Interviewer: A tyrosine on a loop between a helix and a strand marks this site on Lrp, the archaeal leucine-responsive regulatory protein. The binder is a nanobody, and both chains are numbered sequentially.

The target is: MDEKDRDILNLLIDNSRISNTEIAKVLNVSEGTVRKRIKKMIDEGIIKRFTVETSDNTIDALILVKIDNKKYKEVLQRLRARYYEIYEFSGRIDVAIRIKTDSTDNLNRIVDQIREIEGVVDTDTLIRLQ

The starting nanobody is: QVQLVESGGGLVQAGDSLRLSCAASGRISSDARMAWFRQAPGKEREFVAAIRWSGDYPYYADSVRGRFTISKDNAKNTVNLRMNSLKSEDTAIYYCAAVQPPSGGEVTDESLYDYWGQGTQVTVSS

How do they meet?

Designer: All structures and effects on binding here come from a prediction model's assessment of the interface, not from measurement. That tyrosine, target Tyr84, lies against the binder's CDR1 and CDR3. CDR2 covers the helix before it, while binder Glu106 forms salt bridges with target Arg82 and Arg109.

Interviewer: What does Pro101→Val/Val107→Trp do in CDR3?

Designer: It is predicted to weaken binding, so the starting design stays. Binder Pro101 rested on target Tyr84, and Val107 lay against target Arg82, hydrogen-bonding backbone to backbone. The variant has no reliable pose. Tryptophan may be too bulky, but the swaps cannot be separated.

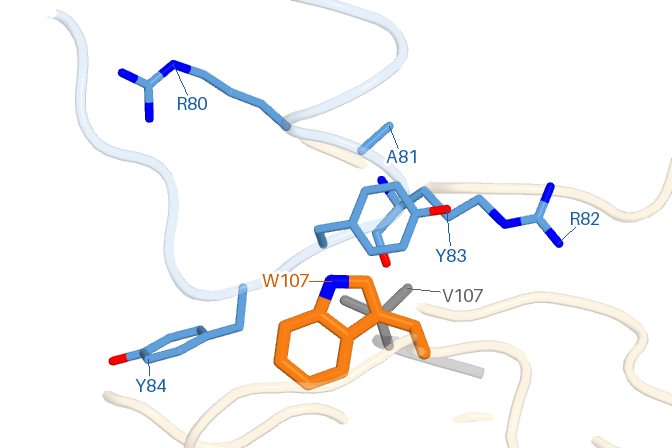
Val107→Trp beside target Arg82 and Tyr83, with the old side chain gray, the new one orange and target residues blue. Throughout, dashed lines are the polar contacts of just the one model drawn; the text follows the consensus of the predictions, so the two can differ.

Interviewer: And Tyr57→Arg/Gly104→Arg?

Designer: Predicted affinity falls, and the pose becomes uncertain. In CDR2, Tyr57 covered target Gln77, Arg80 and Ala81, while Gly104 in CDR3 grazed target Arg98 and Lys100. Both arginines probably bring positive charge to an already positive surface.

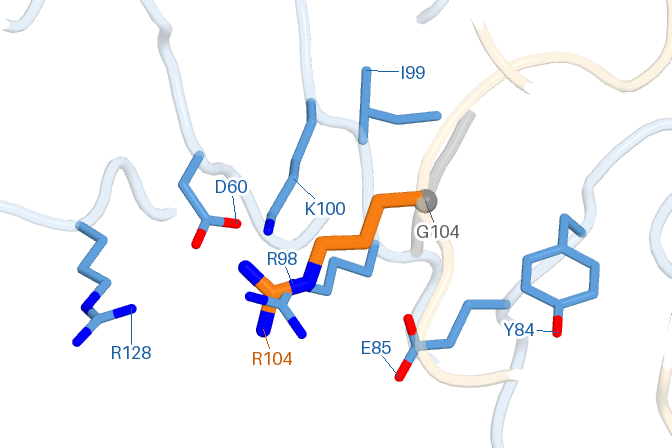
Gly104→Arg, overlaid on the earlier pose, near target Arg98 and Lys100.

Interviewer: How about Val99→Ile/Pro101→Gly?

Designer: Predicted affinity rises sharply, making this the running best. Binder Ile99 still contacts target Tyr84, and Gly101 replaces proline's packing there with a backbone hydrogen bond. Binder Gly104 gains a backbone bond with target Lys100, although Asp31 and Leu112 let go of the tyrosine. Glycine's flexibility and free backbone NH may help the loop settle.

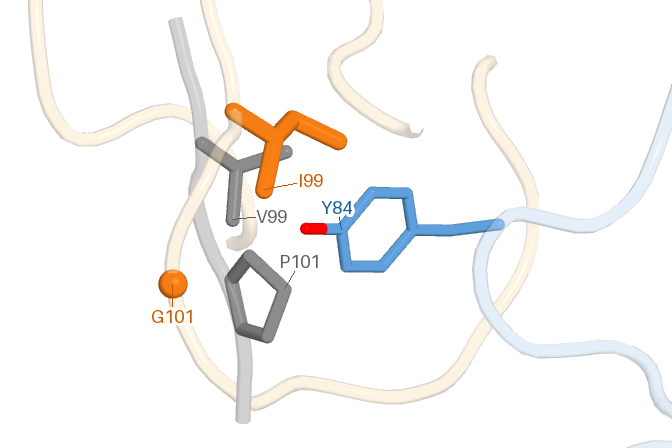
Pro101→Gly and Val99→Ile beside target Tyr84.

Interviewer: From there, Ile99→Thr/Gly104→Ala?

Designer: That is far inferior by the computed score. Binder Thr99 adds a hydrogen bond to target Tyr84, and Ala104 presses on the target strand from Arg98 to Lys100. However, binder Gly105 loses its backbone bond with target Arg98, so the added methyl may disturb the loop's fit.

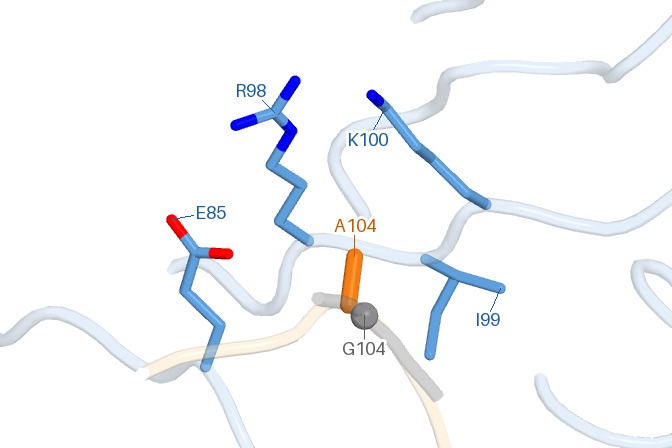
Gly104→Ala by target Arg98, Ile99 and Lys100, with the old binder overlaid on the new pose.

Interviewer: What about Gly104→Ala/Val107→Glu?

Designer: Predicted binding weakens greatly. Binder Gly104 bonded to target Lys100, and Val107 nestled against target Arg82 and Tyr83. No dependable pose remains. Glutamate might seem suited to the arginine, but it puts charge where a hydrophobic side chain fitted.

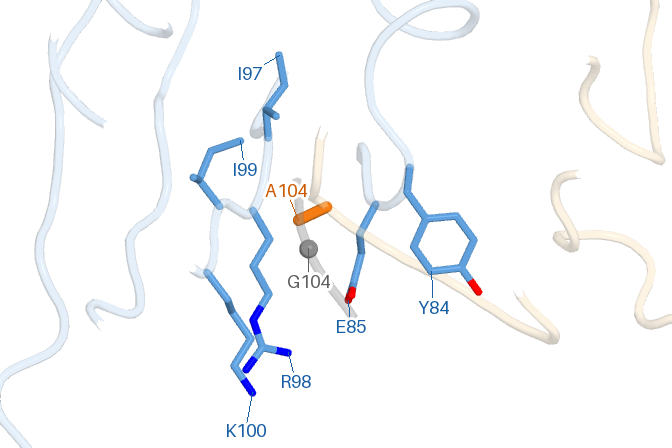
Gly104→Ala, overlaid on the earlier pose, near target Glu85, Arg98 and Lys100.

Interviewer: Take Ala32→Val/Gly101→Ser/Ser103→Thr.

Designer: Predicted affinity drops. Binder Ser101 keeps the bond to target Tyr84 and reaches Arg49, while Thr103 trades packing on that tyrosine for a backbone bond to target Glu85. Val32 in CDR1 makes no lasting contact. Binder Val107 leaves target Tyr83, which may offset the gains.

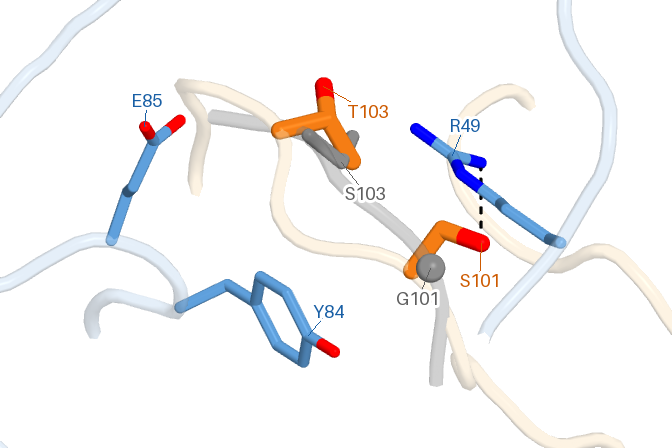
Ser103→Thr and Gly101→Ser by target Arg49, Tyr84 and Glu85, with the old binder overlaid on the new pose.

Interviewer: And Tyr57→Phe/Tyr59→Phe/Val107→Thr?

Designer: Together they are predicted to weaken binding substantially. Both CDR2 rings keep their packing on the target helix. Binder Thr107 bonds to the backbone of target Ala81 and Arg82 but leaves Tyr83, and binder Arg33 and Gly105 each lose a hydrogen bond. The new polar contacts seem a poor exchange, though the missing tyrosine hydroxyls could also matter.

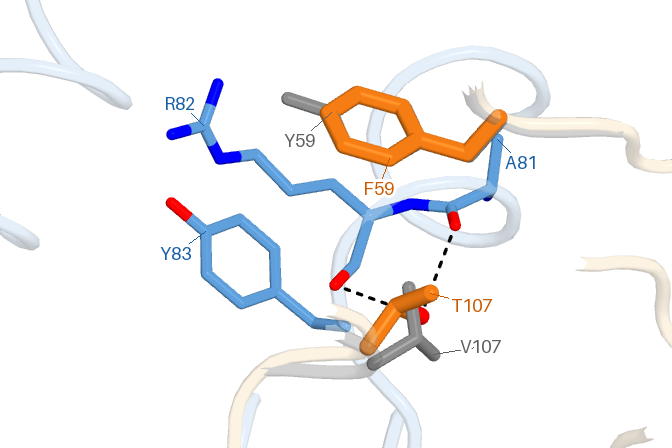
Val107→Thr and Tyr59→Phe by target Ala81, Arg82 and Tyr83, with the old binder overlaid on the new pose.

Interviewer: What happens with Arg33→Lys/Met34→Ile/Ile99→Val?

Designer: It is superior by the computed score and becomes the running best. In CDR1, Arg33 bonded to the backbone of target Arg80, Ala81 and Tyr83. Lys33 keeps only the Arg80 bond, and Ile34 stays off the target. Binder Lys33 and Val99 still touch target Tyr84, Leu112 returns to it, and Val107 gains target Ala81. Snugger packing may be the reason.

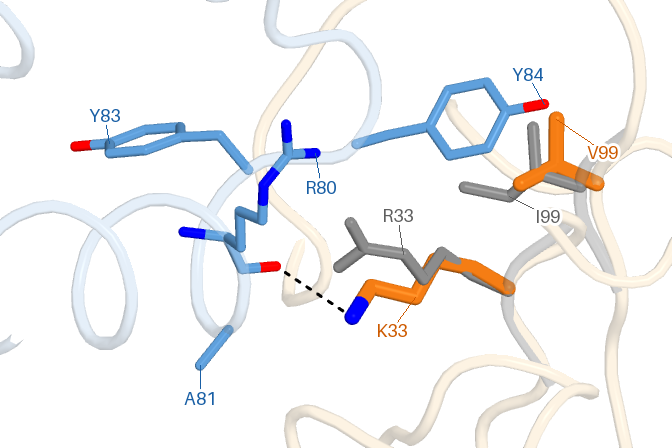
Arg33→Lys and Ile99→Val by target Arg80 and Tyr84, with the old binder overlaid on the new pose.

Interviewer: Then Gly101→Gln/Gly105→Trp/Tyr115→Glu?

Designer: Predicted affinity holds level, so nothing carries forward. Both binder glycines give up their backbone bonds to target Tyr84, and Gly105 its bond to Arg98 too. Gln101 only brushes the target and Glu115 stays clear, but Trp105 spreads over target Thr58 and Lys100 through Asp102, perhaps compensating.

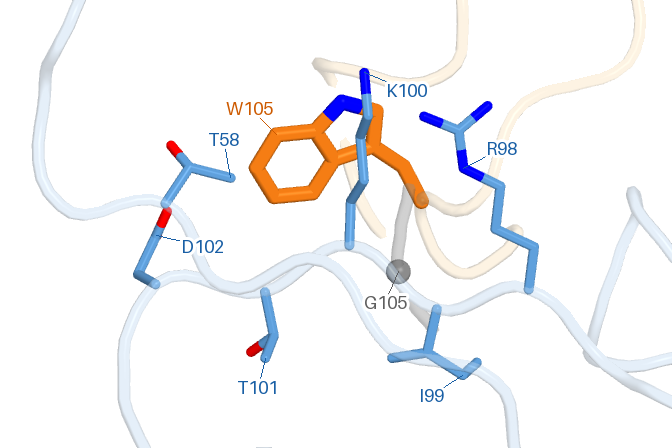
Gly105→Trp near target Thr58, Lys100, Thr101 and Asp102.

Interviewer: And Val99→Ile/Glu110→Pro?

Designer: Predicted binding is essentially unchanged, and the running best stands. Either side chain at binder position 99 rests on target Tyr84, and position 110 has no stable contact before or after. This suggests that Gly101 drove the earlier large gain.

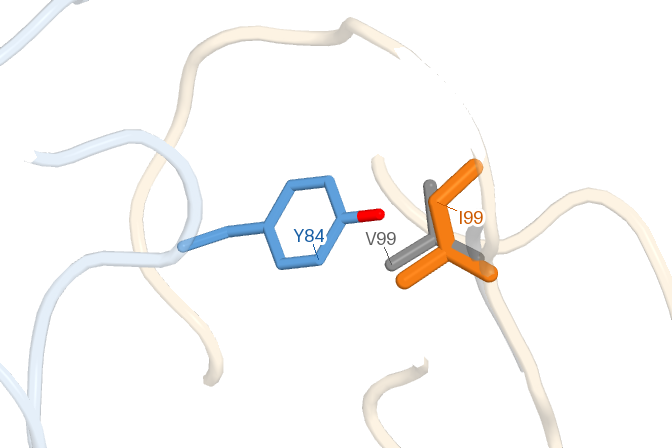
Val99→Ile beside target Tyr84.

Interviewer: What of Val99→Thr/Ser103→Thr?

Designer: It is predicted to weaken binding. Binder Thr99 again adds a hydrogen bond to target Tyr84, but Thr103 lacks the backbone bond serine made to target Glu85, and binder Val107 slips off target Ala81 and Tyr83. Position 99 seems to prefer a nonpolar side chain against the ring.

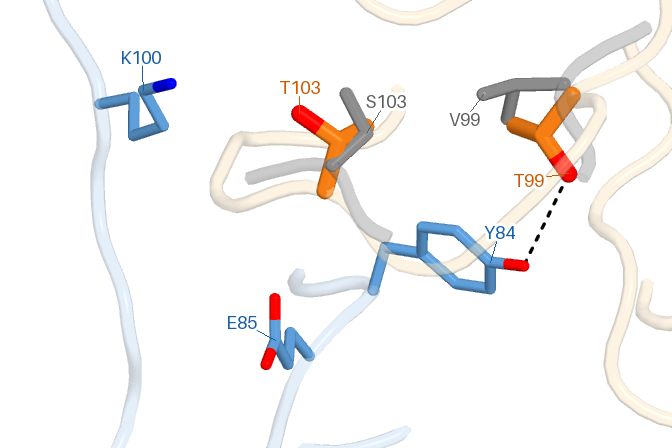
Ser103→Thr and Val99→Thr near target Tyr84 and Glu85.

Interviewer: How does Gly104→Tyr/Val107→Glu fare?

Designer: Predicted affinity falls steeply. Binder Gly104 bonded to target Lys100, and Val107 covered target Ala81 through Tyr83, but the variant cannot be placed with confidence. Crowding at the first position and charge at the second are both plausible causes.

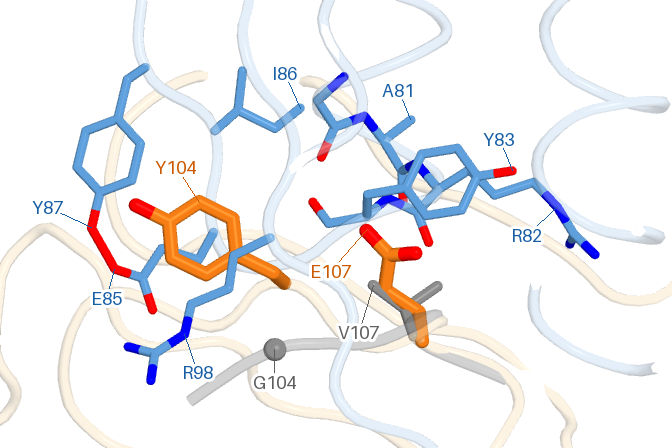
Gly104→Tyr and Val107→Glu, overlaid on the earlier pose, near target Arg82, Tyr83, Glu85 and Arg98.

Interviewer: And Arg27→Tyr/Ser103→Asp?

Designer: By the computed score it is much inferior. Position 27 in CDR1 stays off the target. Binder Asp103 still touches target Tyr84 but loses the bond to Glu85, whose negative charge may repel it. The pose shifts, breaking binder Lys33's bond to target Arg80 and Gly104's to target Lys100.

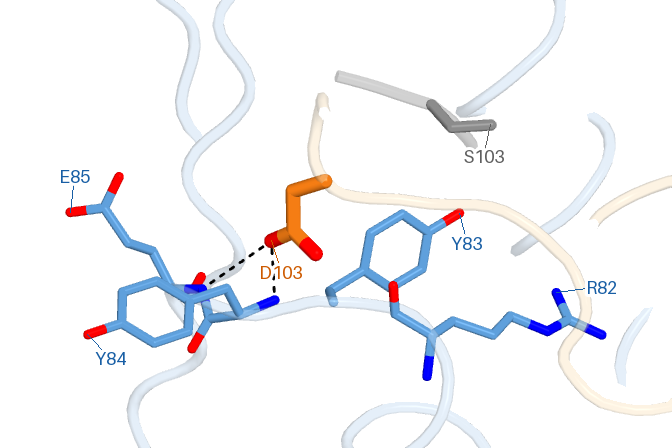
Ser103→Asp by target Tyr84 and Glu85, with the old binder overlaid on the new pose.

Interviewer: What does Lys33→Asn/Thr108→Leu do?

Designer: It is predicted to strengthen binding and becomes the running best. Binder Asn33 stays on target Tyr84 but drops the bond to Arg80, and position 108 remains out of contact. Binder Arg52, formerly near the like-charged target Arg80, now lies against target Tyr84 and bonds to its backbone and Tyr83's. The shorter asparagine probably makes room.

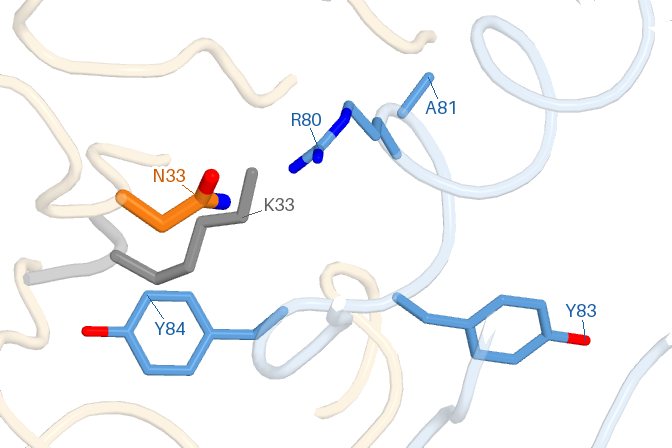
Lys33→Asn near target Arg80, Tyr83 and Tyr84.

Interviewer: And Gly101→Thr/Ser103→Gln?

Designer: Predicted affinity takes a large fall. Binder Thr101 touches target Arg49 instead of bonding to Tyr84, while Gln103 loses serine's hold on target Tyr84 and Glu85. Binder Arg52 and Val107 lose contacts too. The larger side chains may displace the loop.

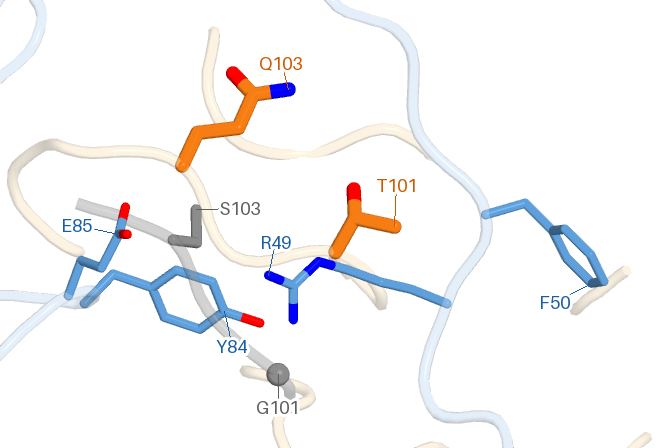
Ser103→Gln and Gly101→Thr near target Arg49, Tyr84 and Glu85.

Interviewer: What about Asn33→Arg/Ser103→Thr?

Designer: Predicted affinity stays about the same, so neither swap is kept. Binder Thr103 preserves serine's contacts. Arg33 regains its bonds to the target backbone, while binder Arg52 retreats toward target Arg80. The arginines appear to compete for one spot, with either able to serve.

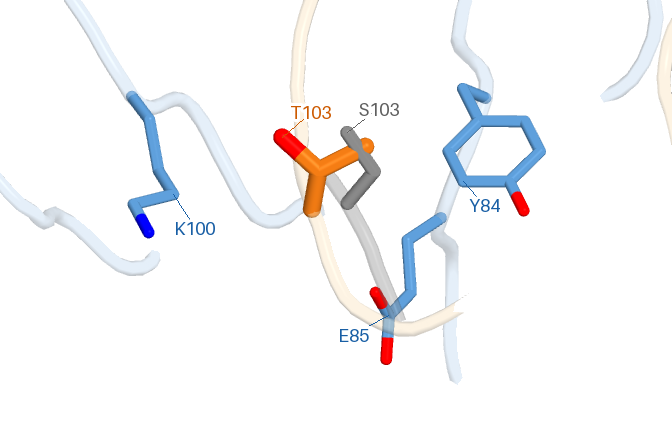
Ser103→Thr near target Tyr84, Glu85 and Lys100.

Interviewer: Which design is best overall?

Designer: The one carrying Arg33→Asn/Met34→Ile/Pro101→Gly/Thr108→Leu relative to the start. Its predicted binding is far stronger, and its interface is modelled with confidence.

Its sequence is: QVQLVESGGGLVQAGDSLRLSCAASGRISSDANIAWFRQAPGKEREFVAAIRWSGDYPYYADSVRGRFTISKDNAKNTVNLRMNSLKSEDTAIYYCAAVQGPSGGEVLDESLYDYWGQGTQVTVSS

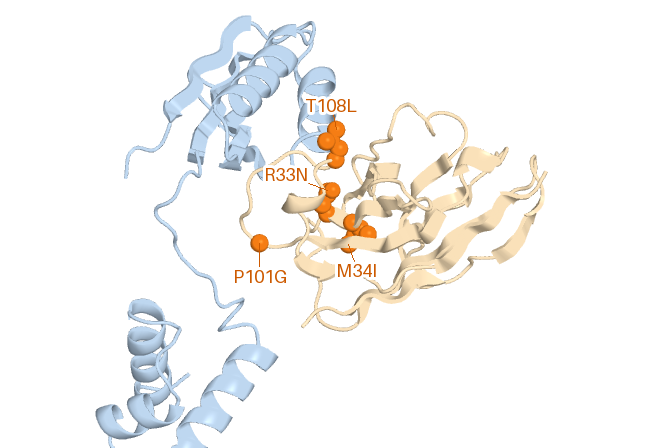
The final complex, with the target pale blue, the binder pale orange and side chains that differ from the start as orange spheres.

Interviewer: So what does this target want from a binder?

Designer: The predictions favor surrounding target Tyr84, using valine or isoleucine at binder position 99, Leu112, and an arginine that reaches the neighboring backbone, here Arg52 beside a short Asn33. They favor a compact CDR3 that bonds through its backbone, with Gly101, Gly104 and a small, uncharged residue at 103. Gly105 bonds this way too, though one variant tolerates tryptophan there. Binder Tyr57, Tyr59 and hydrophobic Val107 cover the end of the target helix, and Glu106, never varied, pairs with target Arg109.

Since the swaps come in groups, individual blame is an inference. Still, the predictions argue against any side chain at binder position 104, charge or bulk at 107, aspartate or glutamine at 103, arginine at 57, and threonine at 99, even when it adds a hydrogen bond.